Interviewer: The target is a DUF3846 domain-containing protein from Vagococcus: MTNKSQSILFKVVNKFNVNIVETEYFNIEKSNEESLNQLYKLIGTDTIELVHIIDNLFAVIDENGKMKSNQPIMELTIHGVDYEFVGNVVLLTIENDDFADINCQFLNKLQNTTCANHLITKYTN

The starting binder is a nanobody, numbered sequentially along its chain: QVQLQESGGGLVQAGGSLRLSCAASGSISTYATMGWYRQAPGKQREFVAISALGLKLYAGSVKGRFTISRDNAKNTVYLQMNSLEPEDTAVYYCNVRQQLDRYWGQGTQVTVSA

Predicted complex (target, then binder):
Amino acid sequence: MTNKSQSILFKVVNKFNVNIVETEYFNIEKSNEESLNQLYKLIGTDTIELVHIIDNLFAVIDENGKMKSNQPIMELTIHGVDYEFVGNVVLLTIENDDFADINCQFLNKLQNTTCANHLITKYTN
Amino acid sequence: QVQLQESGGGLVQAGGSLRLSCAASGSISTYATMGWYRQAPGKQREFVAISALGLKLYAGSVKGRFTISRDNAKNTVYLQMNSLEPEDTAVYYCNVRQQLDRYWGQGTQVTVSA
């Protein structure tokens, strides 16, 4: 299962009146327009931002998230570094001047060194 | 510390062209994302274009008309805007995101008359 290339979605899900984090794996679309529309749906906004993590790995987030009140804060440790992002987070790579899935070797390493706090306990003011 | 300075805005008739420039003072990583956003009166700021590692990504409303380019040696990003429409009227902001830091310029007004 971990030997395939995939992108990663950390998704805020409301269950039993509590916000938790679910991790989903998906394949990014192959054209910029299709991949952009896919990302808009996963992040929930058409104003997205790319944050460099390491090498060619990027996080995609809501650019305006910190300006919105009462939004869940996603607490992630990615490759040993702690991040706080607002809302859903996608991890993907950039290769050959386009969005790309994380290759299988790096994905396996990333899965062993990356985690999210399962319970959302922080919110924007 | 990075400071951003936009230039090239102005008034233009529909169908015309403008080229925006954004010069950064200070050190910019080759991994930094640089881009353009715009905000029309009474609307949320919206994404226009991003440049990251050779990826060039455009909002659907501007694809084919706008071109982002980046000169890393000059720490400058450009937005070539062709076939301008009245709906492109907005303040255009340059953005740089580098590690955990985010920098915005002051904005430059673009006004497209019918």

How does it sit?

Designer: Its CDR2 residues Ile50, Ala52, Leu53, Leu55 and Leu57 cover a largely hydrophobic patch that includes the target's Leu36, Leu50, Phe58, Ile94 and Phe99. CDR1 Thr33 and framework Tyr37 hydrogen-bond to the backbone of a target strand. Arg97 and Arg102 in CDR3 form salt bridges with the target's Glu49, and framework Arg45 pairs with its Glu63. All the structures and binding effects here come from computational prediction, not laboratory measurement.

Interviewer: Does the R97L mutant hold onto the target as well as the starting design?

Designer: No, it is predicted to hold less well. Leucine keeps this CDR3 position against the target's Glu49 and Val51, but cannot make arginine's salt bridge to Glu49. Binder Tyr37 also loses its hydrogen bond to the target's backbone. I infer that the charge helps seat the nanobody. The starting design remains the parent sequence, the one to beat.

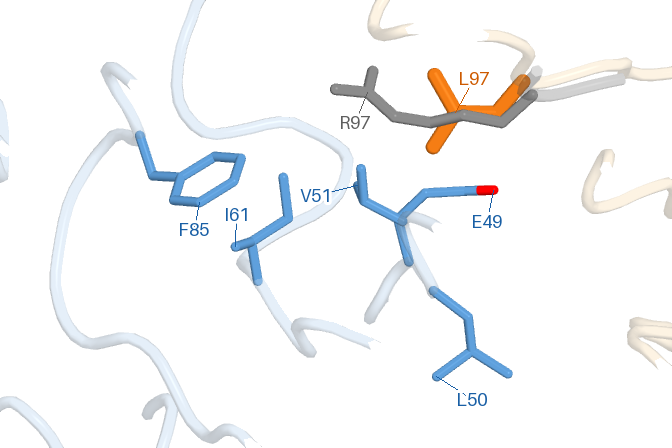
R97L near the target's Glu49 and Val51, with the old side chain gray, the new one orange and target residues blue. The close-ups each come from a single predicted structure, whose polar contacts are dashed; the description keeps to bonds found in a majority of the models.

Interviewer: Does L55H/L57D strengthen the hold?

Designer: No, predicted binding is far weaker, with no reliable placement on the target. In the parent sequence, Leu55 rests on the target's Ile94, Asp98 and Phe99, and Leu57 on its Asn32, Leu36 and Phe99. Polar or charged groups probably suit this greasy surface poorly, though neither edit is isolated.

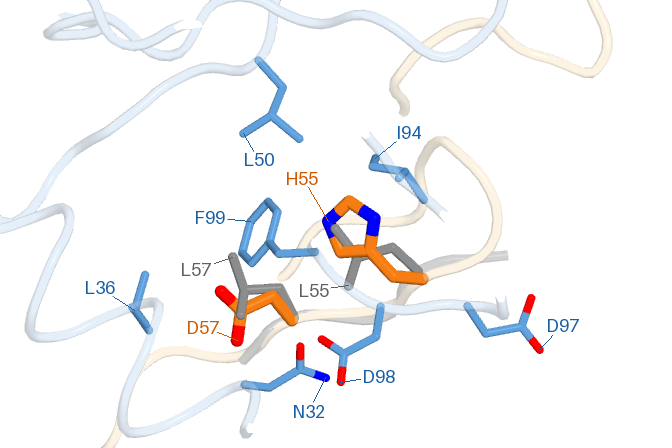
L55H/L57D overlaid on the parent's pose, near the target's Leu36, Ile94 and Phe99.

Interviewer: What do you predict for complex formation with K56L/R102P?

Designer: It is strongly disfavoured in the prediction, and no convincing arrangement emerges. Lys56 in CDR2 only grazes the target's Asn32, whereas Arg102 pairs with its Glu49. Proline removes that charge and constrains the CDR3 backbone, but either edit could be responsible.

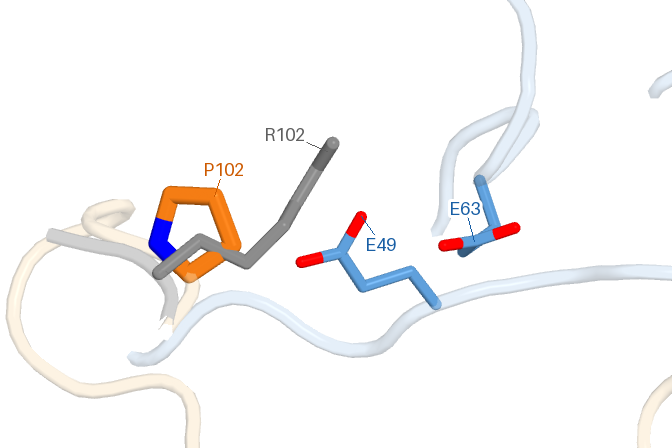
R102P overlaid on the parent's pose, beside the target's Glu49 and Glu63.

Interviewer: With K56I alone, does the binder hold on as well as before?

Designer: No, it is expected to hold far less well, and its position becomes uncertain. Lysine's marginal contact with the target's Asn32 doesn't explain that. Perhaps its charge complements this acidic target, or isoleucine distorts CDR2.

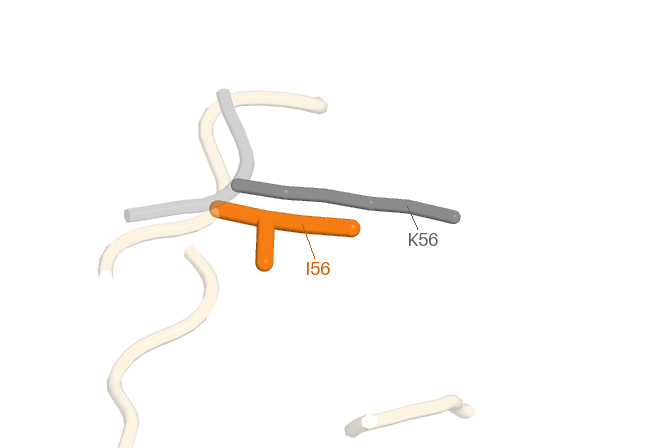
K56I, with no target residue close enough to be drawn.

Interviewer: Does Y31R/L55G/L100Y tighten binding?

Designer: No, computed binding is much weaker, without a dependable docking. The edits replace Tyr31 against the target's His52 and Asp55, Leu55 against its Ile94 and Phe99, and Leu100 against its Tyr83. Glycine leaves no side chain to cover the hydrophobic patch, which is one plausible cause among three.

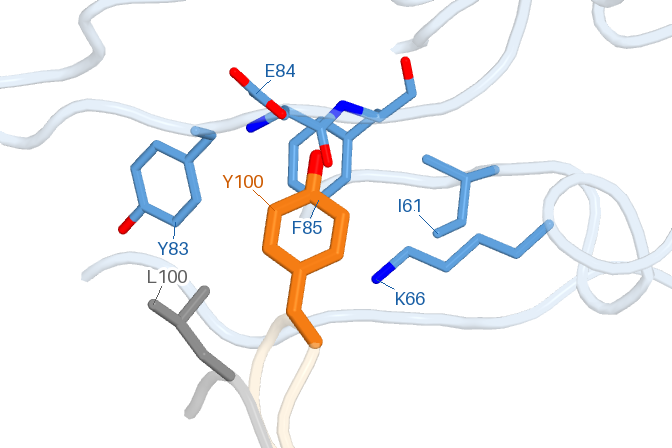
L100Y overlaid on the parent's pose, near the target's Ile61, Tyr83 and Phe85.

Interviewer: How should L55I/R97E/L100I affect complex formation?

Designer: It is predicted to be strongly disfavoured, with no settled binding mode. Glu97 would put a negative charge where arginine pairs with the target's Glu49, so repulsion is a reasonable suspect. The isoleucines stay hydrophobic but branch closer to the backbone, and may also fit differently on the target's Phe99 and Tyr83.

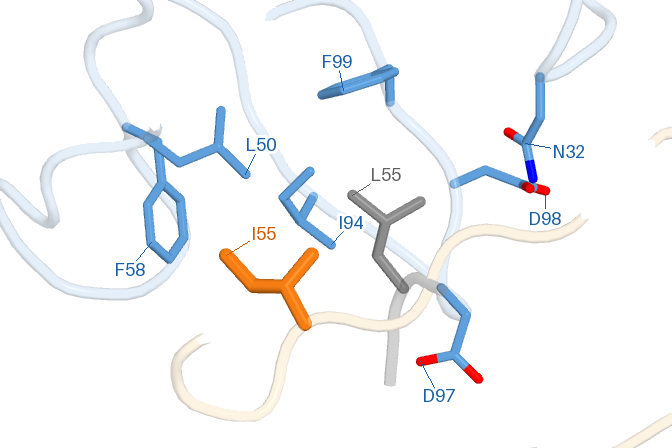
L55I near the target's Phe58, Ile94 and Phe99.

Interviewer: Does the Q99G mutant keep its grip?

Designer: Yes, and the predicted grip is better. Gln99 in CDR3 only brushes the target's Val51, and glycine brushes both Val51 and His52. Binder Thr33 and Leu57 lose contact with the target's Phe58 and Asn32, respectively, so the contacts don't explain the gain. Glycine may let the loop settle more comfortably. This becomes the parent sequence.

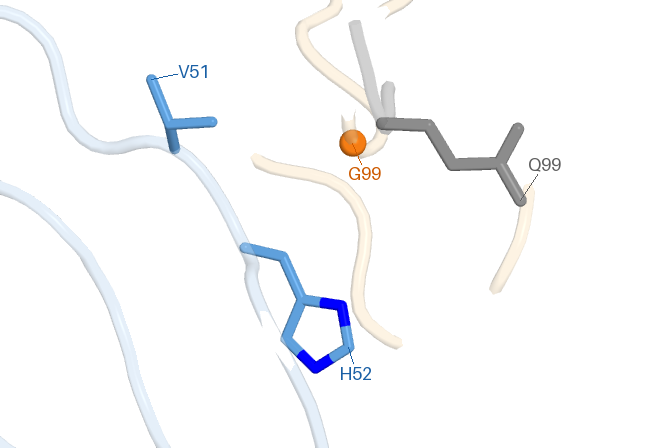
Q99G beside the target's Val51 and His52.

Interviewer: Does Y31F/T33S strengthen binding?

Designer: Yes, the prediction is for stronger binding. Phe31 lies against the target's His52 as tyrosine does, and Ser33 preserves threonine's packing and hydrogen bond to the backbone of the target's Leu50. Elsewhere, binder Asn95 gains a hydrogen bond to the target's Glu49. That may help, but I can't credit either edit alone. Both enter the parent sequence.

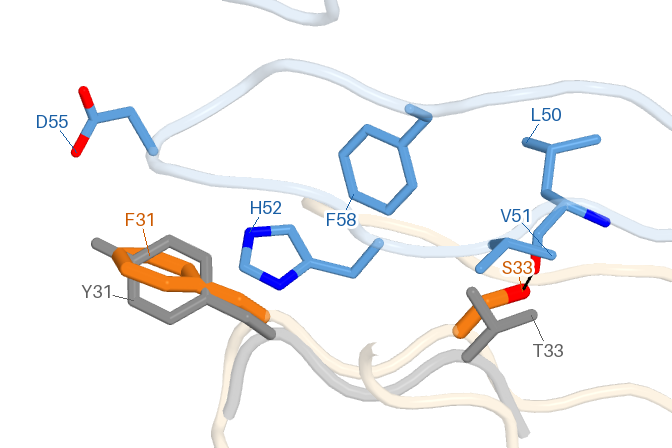
Y31F/T33S near the target's Leu50, His52 and Phe58.

Interviewer: What is the outlook for the complex with S33T/I50L/R102K?

Designer: Its formation is predicted to be favoured. Thr33 returns with the same backbone hydrogen bond, and the binder's new Leu50 meets the target's Leu50 as isoleucine does. In the parent sequence, Arg102 now forms salt bridges with the target's Glu49 and Glu63 and hydrogen-bonds to the Glu63 backbone. Lysine keeps all of this.

The Asn95 hydrogen bond disappears, as does binder Phe47's contact with the target's Leu36, so the gain has no obvious source in the contacts. All three edits carry forward.

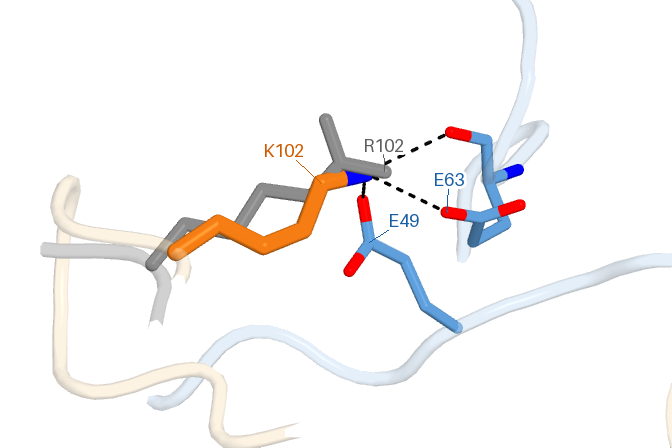
R102K beside the target's Glu49 and Glu63.

Interviewer: Does L55R/K56S/K102N hold on as well as that new parent sequence?

Designer: No, the modelled hold is far poorer, with no trustworthy placement. Arg55 might reach the target's Asp97 and Asp98, but it replaces a leucine that also covers Ile94 and Phe99. Ser56 removes a positive charge, and Asn102 cannot form salt bridges. Any of these could contribute.

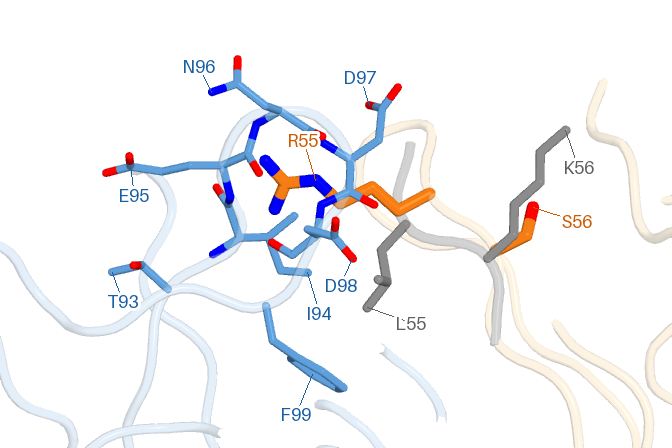
L55R/K56S overlaid on the parent's pose, near the target's Ile94, Asp97, Asp98 and Phe99.

Interviewer: Does K102V strengthen the interaction?

Designer: No, predicted binding is far weaker, and the docking becomes unreliable. Valine is short and uncharged, so it cannot bridge the target's Glu49 and Glu63. As a single edit, it gives good grounds to infer that position 102 needs a long, positive side chain.

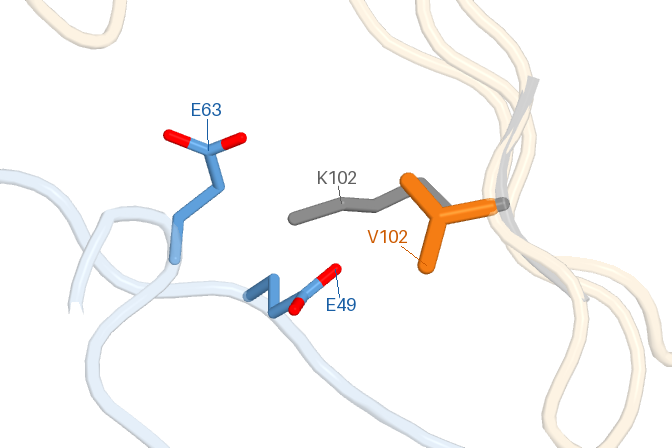
K102V overlaid on the parent's pose, beside the target's Glu49 and Glu63.

Interviewer: What do you expect F31S/R97I to do to complex formation?

Designer: It is predicted to be strongly disfavoured. Ser31 still touches the target's His52 and adds a hydrogen bond to it. Ile97 still meets the target's Glu49 and Val51, but without the salt bridge, and binder Lys102 loses its bridge to Glu63. The lost charge pairs fit the R97L result, although shrinking residue 31 may also cost something.

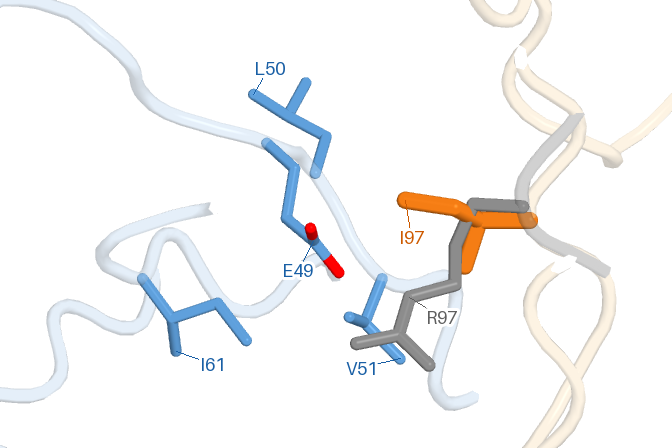
R97I near the target's Glu49 and Val51.

Interviewer: Does the L57V mutant hold on as firmly as before?

Designer: No, its predicted hold is much weaker. In the current parent sequence, Leu57 lies against the target's Phe99. Valine touches both Phe99 and Leu36, and binder Phe31 gains contact with the target's Asp55. Those extra contacts don't account for the loss. The shorter, beta-branched side chain may fit less snugly or alter the local backbone.

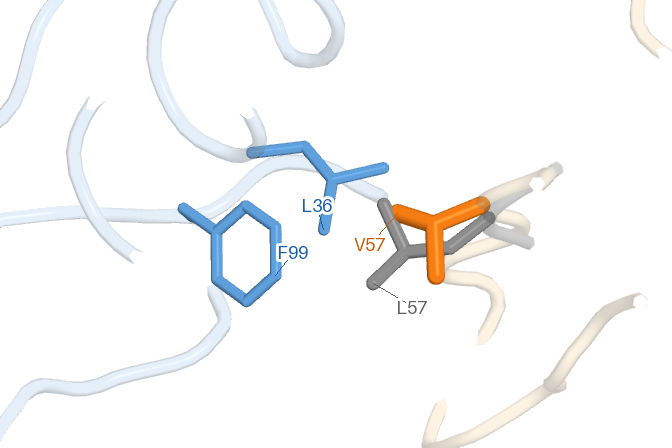
L57V beside the target's Leu36 and Phe99.

Interviewer: Does L57M/K102Y improve the hold?

Designer: No, computed binding falls sharply, and no credible arrangement appears. Methionine could in principle cover the target's Phe99 as leucine does, but tyrosine has no positive charge for its Glu49 and Glu63. Given K102V, losing lysine may be enough, which leaves methionine's own effect unknown.

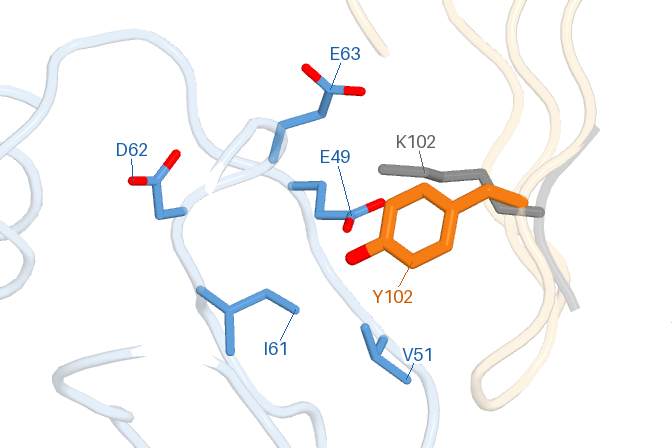
K102Y overlaid on the parent's pose, near the target's Glu49, Asp62 and Glu63.

Interviewer: What is your forecast for the complex with F31L?

Designer: Complex formation is predicted to be essentially unaffected. Leucine rests on the target's His52 as phenylalanine does, suggesting that this CDR1 contact doesn't require an aromatic ring. With no clear gain, the parent sequence keeps Phe31.

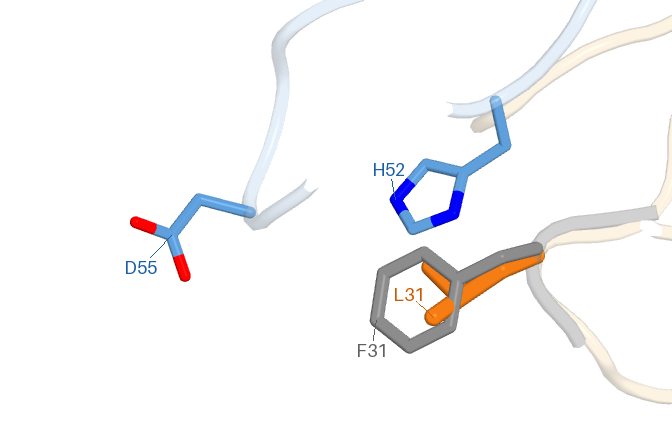
F31L beside the target's His52 and Asp55.

Interviewer: Does A52F/L53I hold on as well as the parent sequence?

Designer: No, it is expected to hold far less well, with no dependable placement. Ala52 sits against the target's Phe58, and Leu53 against its Asn56, Phe58 and Ile94. A phenyl ring may be too large for alanine's space, though isoleucine's different shape could matter too.

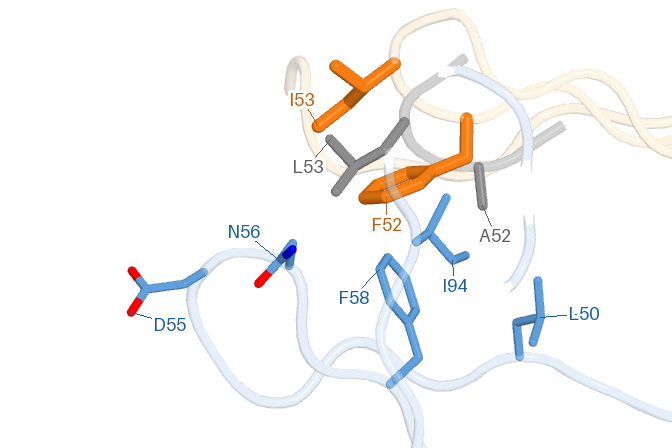
A52F/L53I near the target's Asn56, Phe58 and Ile94.

Interviewer: Does F31I/Y58L make binding stronger?

Designer: No, predicted binding stays roughly where it is. Ile31 preserves the contact with the target's His52, and binder residue 58 only skims the target's Leu36, whether tyrosine or leucine. Both positions seem to tolerate these hydrophobic swaps, and neither edit is carried forward.

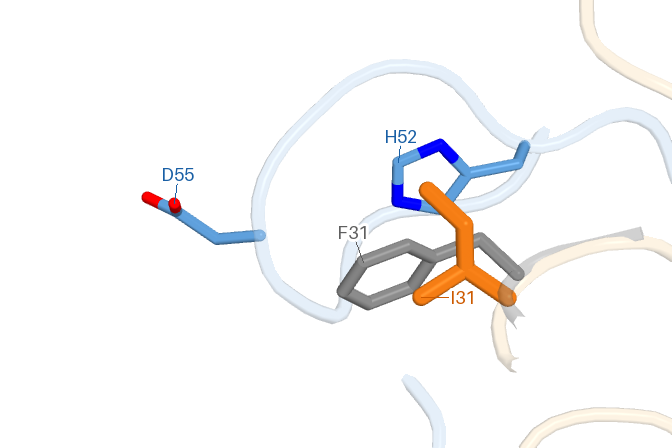
F31I beside the target's His52 and Asp55.

Interviewer: How does complex formation fare with A52F/L53R/L100H?

Designer: It is predicted to be strongly disfavoured, and the binder's position is unresolved. Phe52 again risks crowding the target's Phe58. Arg53 brings charge to where leucine covers Phe58 and Ile94, and His100 is more polar than the leucine lying on the target's Tyr83. Both mutants containing A52F fare badly, but neither isolates it.

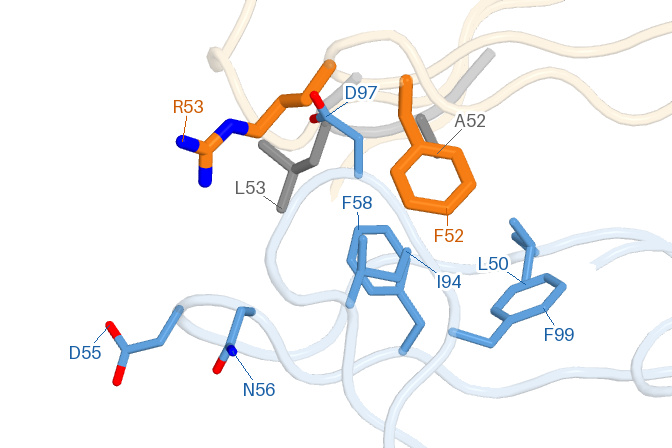
A52F/L53R overlaid on the parent's pose, near the target's Asn56, Phe58 and Ile94.

Interviewer: Which design is best overall?

Designer: The one carrying Y31F/I50L/Q99G/R102K, with Thr33 as at the start. Its predicted binding is far better than the starting design's, and its interface is modelled with confidence.

Its sequence is: QVQLQESGGGLVQAGGSLRLSCAASGSISTFATMGWYRQAPGKQREFVALSALGLKLYAGSVKGRFTISRDNAKNTVYLQMNSLEPEDTAVYYCNVRQGLDKYWGQGTQVTVSA

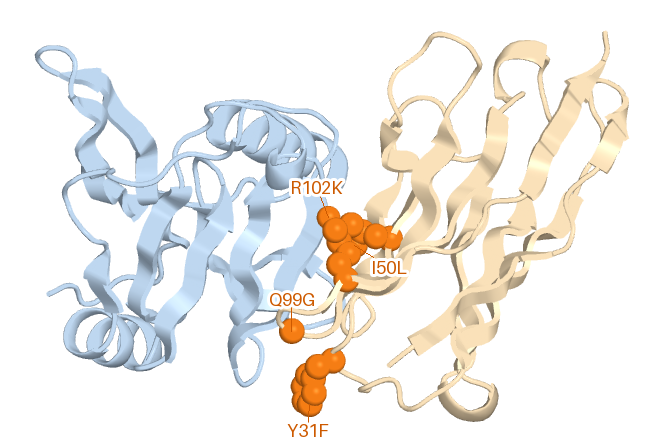
The whole final complex, with the target pale blue, the binder pale orange and side chains that differ from the start as orange spheres.

Interviewer: What does this target want from a binder?

Designer: The predictions favour positive charge facing the target's Glu49 and Glu63, supplied by binder Arg97 and Lys102, with framework Arg45 also pairing with Glu63. Arginine can serve at 102 too, but uncharged replacements at 97 or 102 are disfavoured.

They also favour a closely fitted hydrophobic CDR2 over the target's Leu50, Phe58, Ile94 and Phe99, with leucines at binder positions 50, 53, 55 and 57 and a small alanine at 52. Valine at 57 fits poorly in the predictions. Bulk at 52 and polar groups across this patch look risky, though that evidence comes from combined edits. Lys56 is worth keeping despite its minimal contact.

Around those two regions, the favoured design has Thr33 and Tyr37 hydrogen-bonding to the target's backbone, Leu100 on the target's Tyr83, and glycine at 99. Binder position 31 is more forgiving, with phenylalanine, leucine or isoleucine all predicted to serve against the target's His52.